The binder covers a glycine-rich loop bearing several aromatic side chains on a PRC domain containing protein from Actinomycetes. Beside this hydrophobic patch, a strand, the loop leading into it and a nearby helix form a charged rim.

Target sequence: MTQPWSYREGVLSDTSVSLIGFDVEAVDGKIGSVDEESNAVGDSYLVVDTGFWIFGKKVILPASTVTEVDPQNKKVFLARTKEEIKEAPEFDEATHKDPGYRQQVGDYYGRYPDLP

Starting minibinder, 94 residues: SRRRFRRRFRRRLRRLRRRLLRAYRRLRRNGEVRFTRRQFERQLDKMEDWFEDEFEDYMESGASDEAIEAFLDELAGIDPLEALAYFEREIAKQ

Computed backbone of the complex, before any changes:
Amino acid sequence: MTQPWSYREGVLSDTSVSLIGFDVEAVDGKIGSVDEESNAVGDSYLVVDTGFWIFGKKVILPASTVTEVDPQNKKVFLARTKEEIKEAPEFDEATHKDPGYRQQVGDYYGRYPDLP
Amino acid sequence: SRRRFRRRFRRRLRRLRRRLLRAYRRLRRNGEVRFTRRQFERQLDKMEDWFEDEFEDYMESGASDEAIEAFLDELAGIDPLEALAYFEREIAKQ
């Protein structure tokens, strides 16, 4: 079973490239740009600054939500809608690494498979 | 149609600009914001550019009418006070 906090097979083919600053696209629109990243085994994720979408609030995306990275155009594509991301457990800069929050987020995104 | 969505987008963007300007002037008069009219207008231009780019991406990608409608509804639903608070935070970074 794939952990929520791991990149899908083949998505991150060149780990030397930082994703910081990449534009992030949900299936139905732009959500912001990558503010923070982790490629740690079993704890891979992106933190996205939502810019003008929800006014600089940040969201965390477990790596399993990423379907494609386009380094040439500096884009990250997700398997989720803007509404699903907005409804996820709220990100808090100070506490987002707490295991309880991480489990809550992982359970949230793991509950529903990719949209068709 | 494509022209109908473009007219609605431009109308919604103009209305958003007016609502933000009205809110800014009220808060400025009350001493509740610390940034100038020029700083406000620069942030407003950046926000408009962001939404124009997103709208053009929808139009060029062949997005469904439902996706374009949802985007236009997002625009209409923007809270001017939340936007101004964000402008203030972005200005403070400069």

All structures and effects described here are computed predictions, untested by experiment.

At the start, K46, M47, W50 and F51 of the binder's helix 2 gather around target F52, while helix 4 and the loop before it cover target F55. Helices 2 and 3 also reach the rim. Target residues are always marked as such, and all others belong to the binder. Each variant is made from the parent, the best design so far, and its replacements are dropped unless it becomes the new parent.

The first variant combines A83S and R89L in helix 4. A83 rests against target F55, and R89 hydrogen-bonds to that residue's backbone. With the parent as the baseline, the pair lowers predicted affinity for the target. The model finds no reliable placement for this variant. Leucine cannot supply arginine's hydrogen bond and serine adds polarity beside an aromatic ring, so either could be responsible.

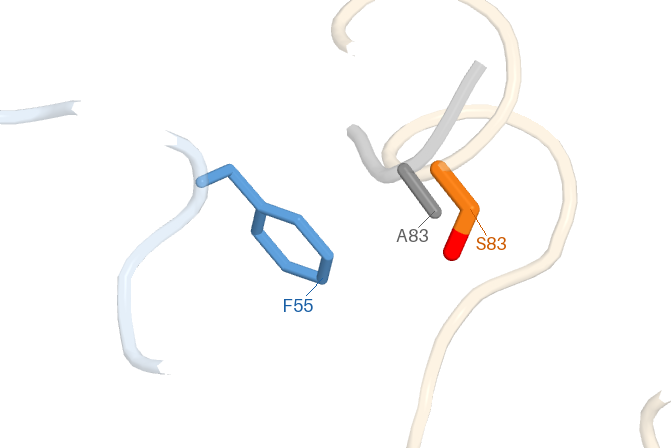
A83S beside target F55, with the old side chain in gray, the new one in orange and the target in blue. These views use one predicted model apiece and draw its polar contacts as dashes; the text counts only contacts that most of the models share.

W50F changes the helix 2 tryptophan lying against target K30, G32 and F52, while A67R changes a helix 3 alanine with no steady contact. Per the model, the pair probably impairs recognition of the target. F50 touches target F52 and W53, and R67 meets target D28 and hydrogen-bonds to the backbone of target V27. F51, E54 and F71 also pick up target W53, but E54 loses its salt bridge to target K82 and Y86 leaves target G51. The rearrangement seems to cost more than it supplies.

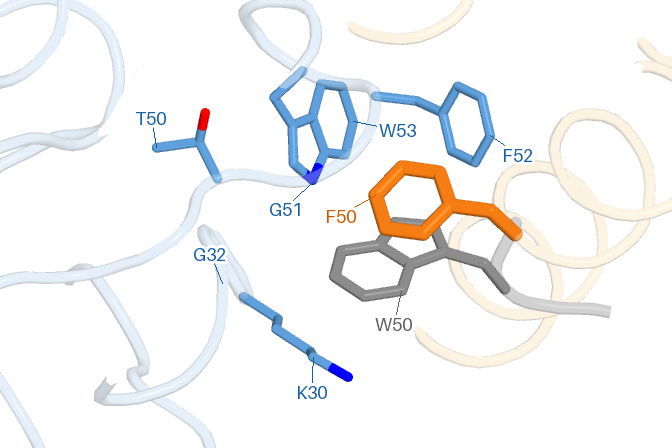
W50F near target K30, G32, F52 and W53.

A67I alone puts a branched hydrophobic side chain in place of the same unengaged alanine. Under this replacement, predicted affinity goes up, and the variant becomes the parent. I67 lies against target D28, probably adding buried surface across a gap that alanine is too short to span.

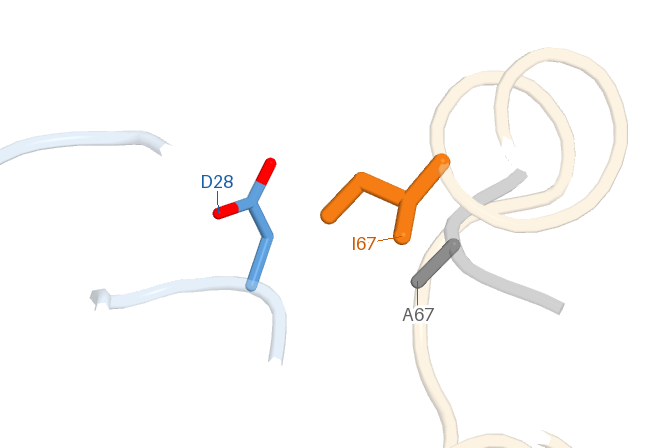
A67I beside target D28.

M47W and W50L redistribute bulk along helix 2, where M47 touches target F52 and W50 now lies against target G32, G51 and F52. Relative to the parent, they sharply lower expected affinity. No dependable bound structure emerges. Crowding at position 47 and loss of the broad ring at 50 are both plausible causes.

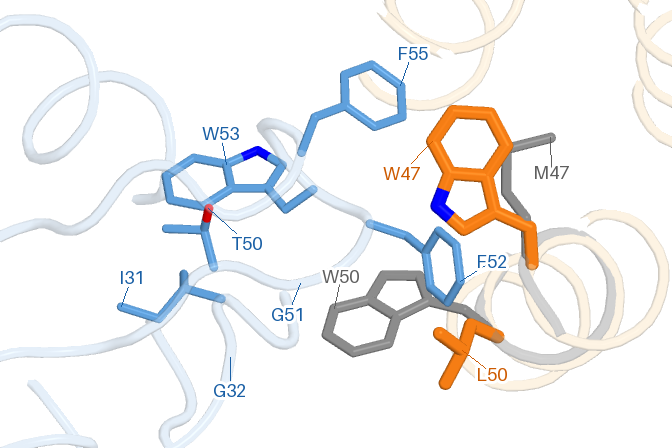
M47W and W50L laid onto the parent's pose, near target G32, G51, F52 and F55.

K46M and W50V alter the helix 2 lysine that flanks target F52 and the tryptophan a turn further along. In the model, they probably weaken recognition. M46 only grazes target F52, V50 keeps that ring but not the glycines, and F87 loses its contact with the ring. Valine is likely too small to cover the same stretch of loop, though its effect is not isolated.

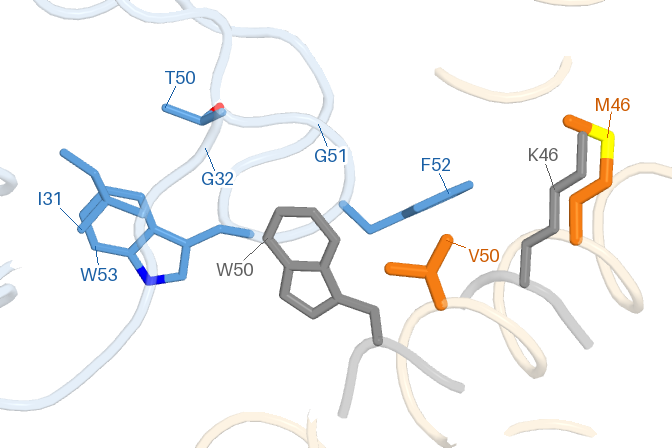
K46M and W50V near target G32, G51, F52 and W53.

K46R changes that lysine beside target F52 again, and Y86N replaces the helix 4 tyrosine spanning target G51, F52, F55 and G56. Under this pair, computed affinity goes down steeply. R46 still meets target F52, but N86 retains only target F55, which E82 no longer touches. W50 gains target I31, while target D49 acquires a salt bridge from K93 and a like-charged neighbour in E90. The missing tyrosine is the likelier cause, since a flat ring can lie closely over glycine backbone.

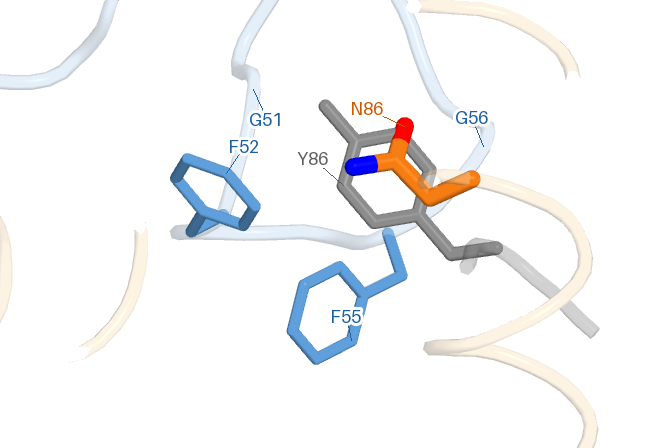
Y86N beside target G51, F52, F55 and G56.

E54K reverses a helix 2 charge that pairs with target K82, and I78A trims a loop residue resting on target F55. Against the parent, the combination greatly lowers predicted affinity. The binding geometry is uncertain, but repulsion between lysines and reduced cover for target F55 could each contribute.

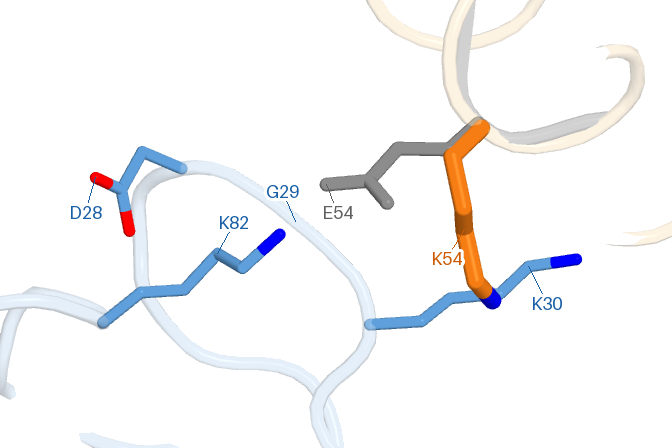
E54K laid onto the parent's pose, near target D28, G29, K30 and K82.

K46I and W50Y replace the lysine at target F52 and the tryptophan over target G32, G51 and F52. Per the model, they probably impair recognition. I46 hardly reaches target F52, and Y50 contacts only that residue. An aromatic ring at 50 may not be enough to stand in for tryptophan, although the isoleucine could also account for the decline.

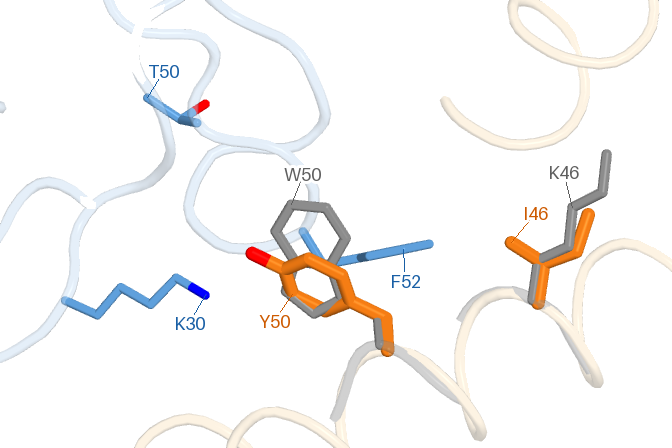
K46I and W50Y near target K30, T50 and F52, with the parent laid onto the variant's pose.

K46E reverses the charge alongside target F52, and F51W enlarges a helix 2 ring that only brushes that residue in this parent. With both in place, predicted affinity goes up, and both are carried forward. E46 still lies against target F52, and W51 remains marginal. The differences appear elsewhere: W50 trades target G32 for target W53, D57 gains a salt bridge to target K30, and E54 loses its bridge to target K82. Helix 2 may settle more favorably, but neither replacement can be credited alone.

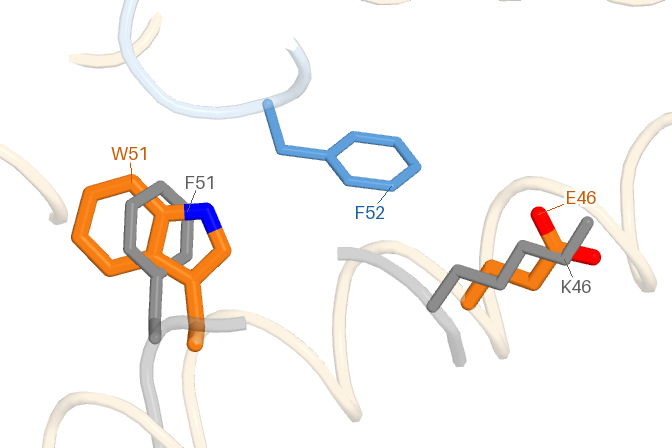
K46E and F51W beside target F52.

M47L and W50S act where M47 now touches target F52 and F55, and W50 touches target F52 and W53. With the new parent as the baseline, they lower modelled affinity by a wide margin. Each new side chain keeps only target F52, and the bridge from D57 to target K30 disappears. This suggests value in side chains long enough to span neighbouring target rings.

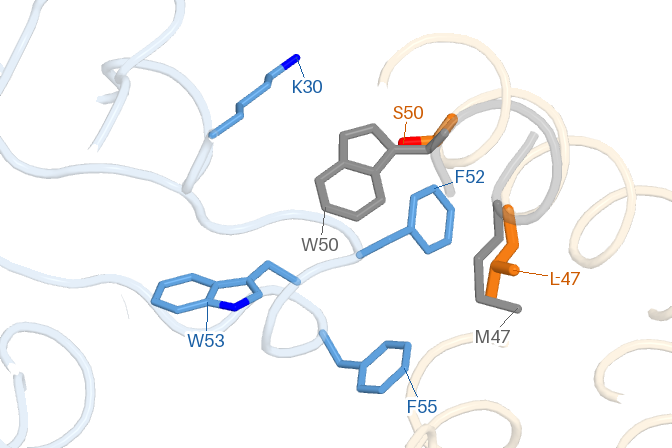
M47L and W50S near target K30, F52, W53 and F55.

E74F replaces a helix 3 glutamate that hydrogen-bonds to target W53 and forms salt bridges with target K82 and K86. It comes with Y86M, at the tyrosine covering the target's aromatic loop. Per the model, the pair probably impairs recognition severely. The variant cannot be placed with confidence. Phenylalanine offers none of the glutamate's polar bonds and methionine lacks the tyrosine's flat face, so both may matter.

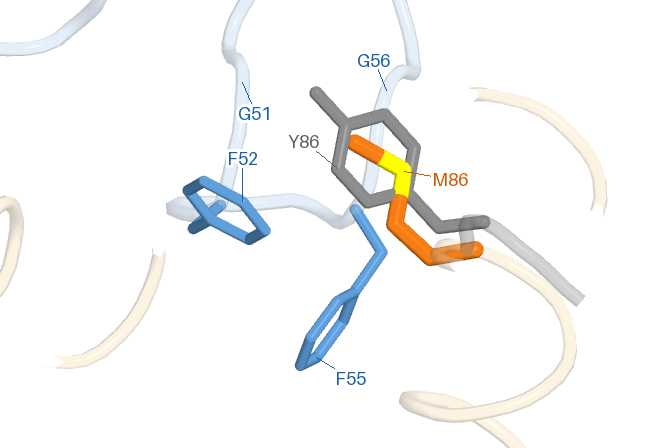
Y86M beside target G51, F52, F55 and G56.

E46I alone makes the side chain flanking target F52 hydrophobic. Under this replacement, expected affinity falls sharply. I46 still touches target F52, while E82 loses target F55, and these contacts hardly explain so large an effect. The lost charge or isoleucine's poorer fit to a helix may play a part.

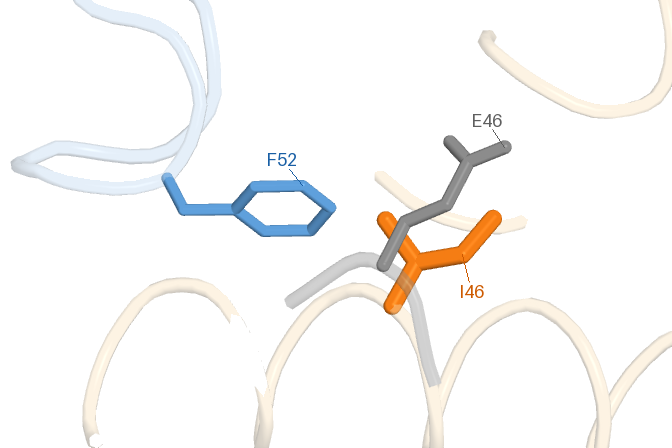
E46I beside target F52.

D57E lengthens the helix 2 acid paired with target K30, and E74L removes the carboxylate serving target W53, K82 and K86. Compared with the parent, they greatly reduce predicted affinity. E57 sits near the like charge of target E25, and L74 only skims target W53 and K82. W50 regains target K30 and E54 its bridge to target K82, apparently too little to offset the lost polar bonds.

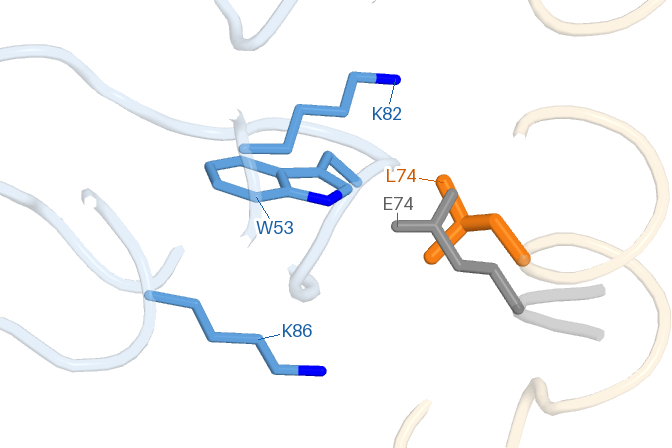
E74L near target W53, K82 and K86.

D57N neutralizes the partner of target K30, while Y86E puts an acid where tyrosine covers target G51, F52, F55 and G56. The model indicates that recognition probably suffers badly. It gives no trustworthy arrangement of the complex. Burying a charge against the hydrophobic loop would be costly, and giving up the salt bridge may add to that.

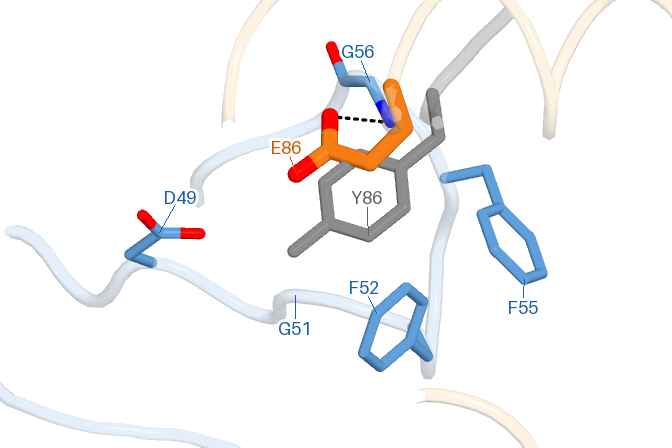
Y86E near target D49, G51, F52, F55 and G56.

E54L replaces a glutamate that in this parent lies along target K30. Under this replacement, computed affinity goes down. L54 makes only glancing contact with that lysine, suggesting that an acid suits this positively charged spot better than a branched hydrocarbon does.

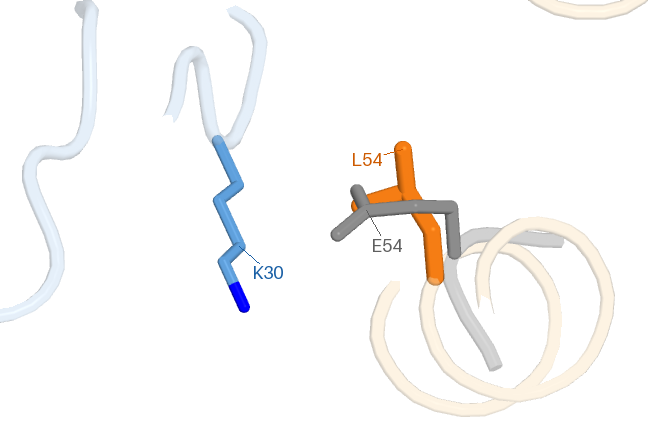
E54L beside target K30.

Y58N changes the helix 2 tyrosine that hydrogen-bonds to the backbone of target D28, and Y86R changes the one lying across the target's aromatic loop. Against the parent, they lower predicted affinity substantially. The bound position is unresolved, so the contacts offer no explanation, but the result matches those of the other variants lacking Y86.

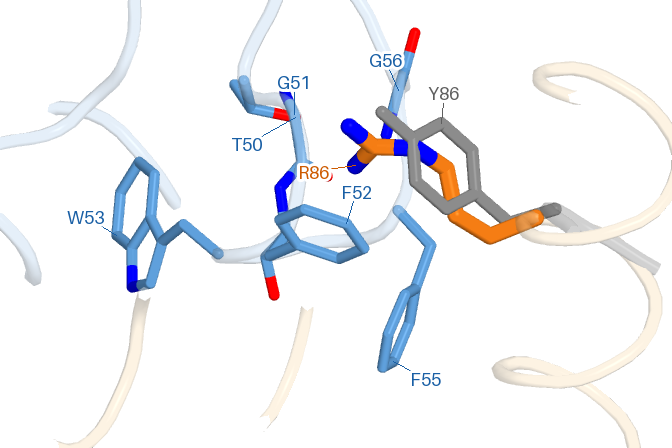
Y86R laid onto the parent's pose, near target G51, F52, F55 and G56.

D57F and R89Q replace the acid paired with target K30 and the arginine bonded to the backbone of target F55. Per the model, they probably weaken recognition a great deal. Neither new residue holds a steady contact, although W50 picks up target K30. The likely cost is the loss of polar anchors on both helix 2 and helix 4.

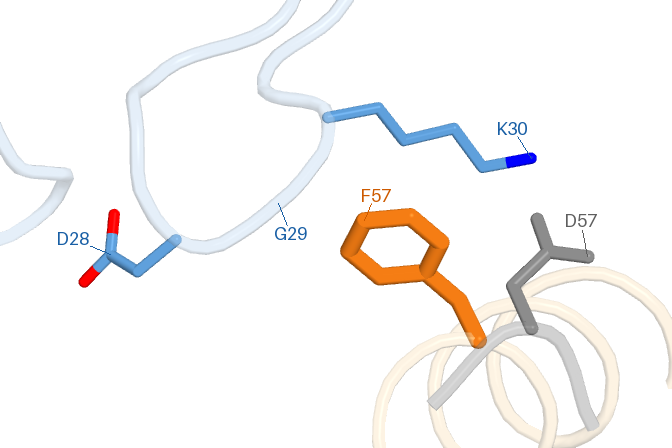
D57F near target D28, G29 and K30.

I67L moves the branch point of the side chain on target D28, and F87M replaces a helix 4 ring that now scarcely meets target F52. With this pair, modelled affinity drops steeply. Both new residues merely brush those partners. W50 gains target K30, while D57 loses its bridge to that lysine and approaches target E25. Modest changes in shape may thus shift the charged contacts, perhaps through the binder's own packing.

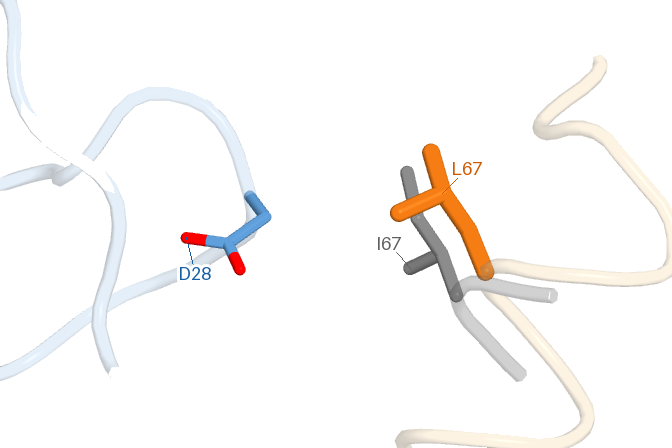
I67L beside target D28.

Q43M and Y58H both lie in helix 2, where Q43 grazes target F52 and Y58 hydrogen-bonds to the backbone of target D28. With the parent as the baseline, they raise predicted affinity, and both are kept. M43 settles against target F52, while H58 gives up the hydrogen bond and lightly touches target D28 and G29. Fuller hydrophobic enclosure of target F52 is a plausible reason, though the replacements are not tried separately.

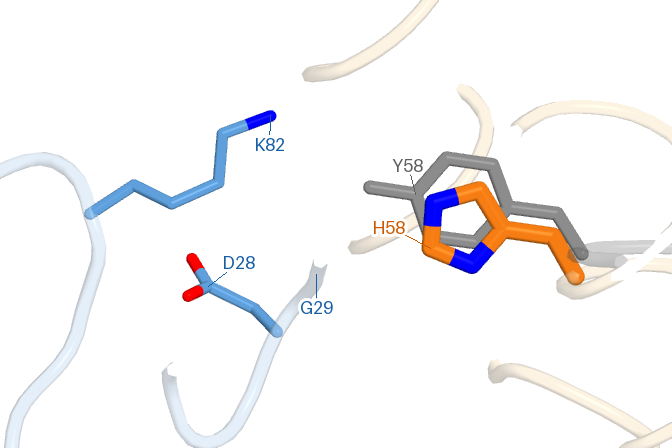
Y58H near target D28, G29 and K82.

This last variant is the best design overall, carrying Q43M, K46E, F51W, Y58H and A67I. It is predicted to bind far better than the starting design, and its interface is modelled with confidence.

Final sequence: SRRRFRRRFRRRLRRLRRRLLRAYRRLRRNGEVRFTRRQFERMLDEMEDWWEDEFEDHMESGASDEIIEAFLDELAGIDPLEALAYFEREIAKQ

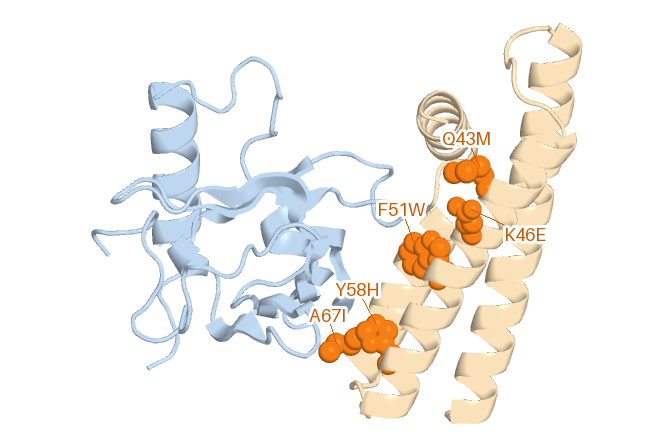
The final complex, with the target in pale blue, the binder in pale orange and side chains that differ from the start as orange spheres.

The predictions favor a binder that wraps the target's aromatic loop in long or broad side chains. M43, M47 and W50 surround target F52, with M47 extending to target F55 and W50 to target W53. I78, E82 and the small A83 cover target F55, R89 bonds to its backbone, and Y86 lies across target G51, F52, F55 and G56. Every variant that replaces W50, Y86 or R89 is predicted to bind less well, although each also carries another replacement.

At the rim, the predictions favor acids facing the target's lysines: E74 for target K82 and K86, with a hydrogen bond to target W53, and E54 for target K30, whose backbone it also bonds in the final design. Isoleucine at 67 suits the approach to target D28. D57 appears worth keeping, though it has no steady contact in the final complex and is never changed alone. The changes to avoid are shrinking the large aromatics at 50 and 86, giving up the polar bonds at 74 and 89, and assuming that any contact benefits from a more hydrophobic side chain. Glutamate is predicted to do better than leucine at 54, and far better than isoleucine at 46, even directly beside target F52.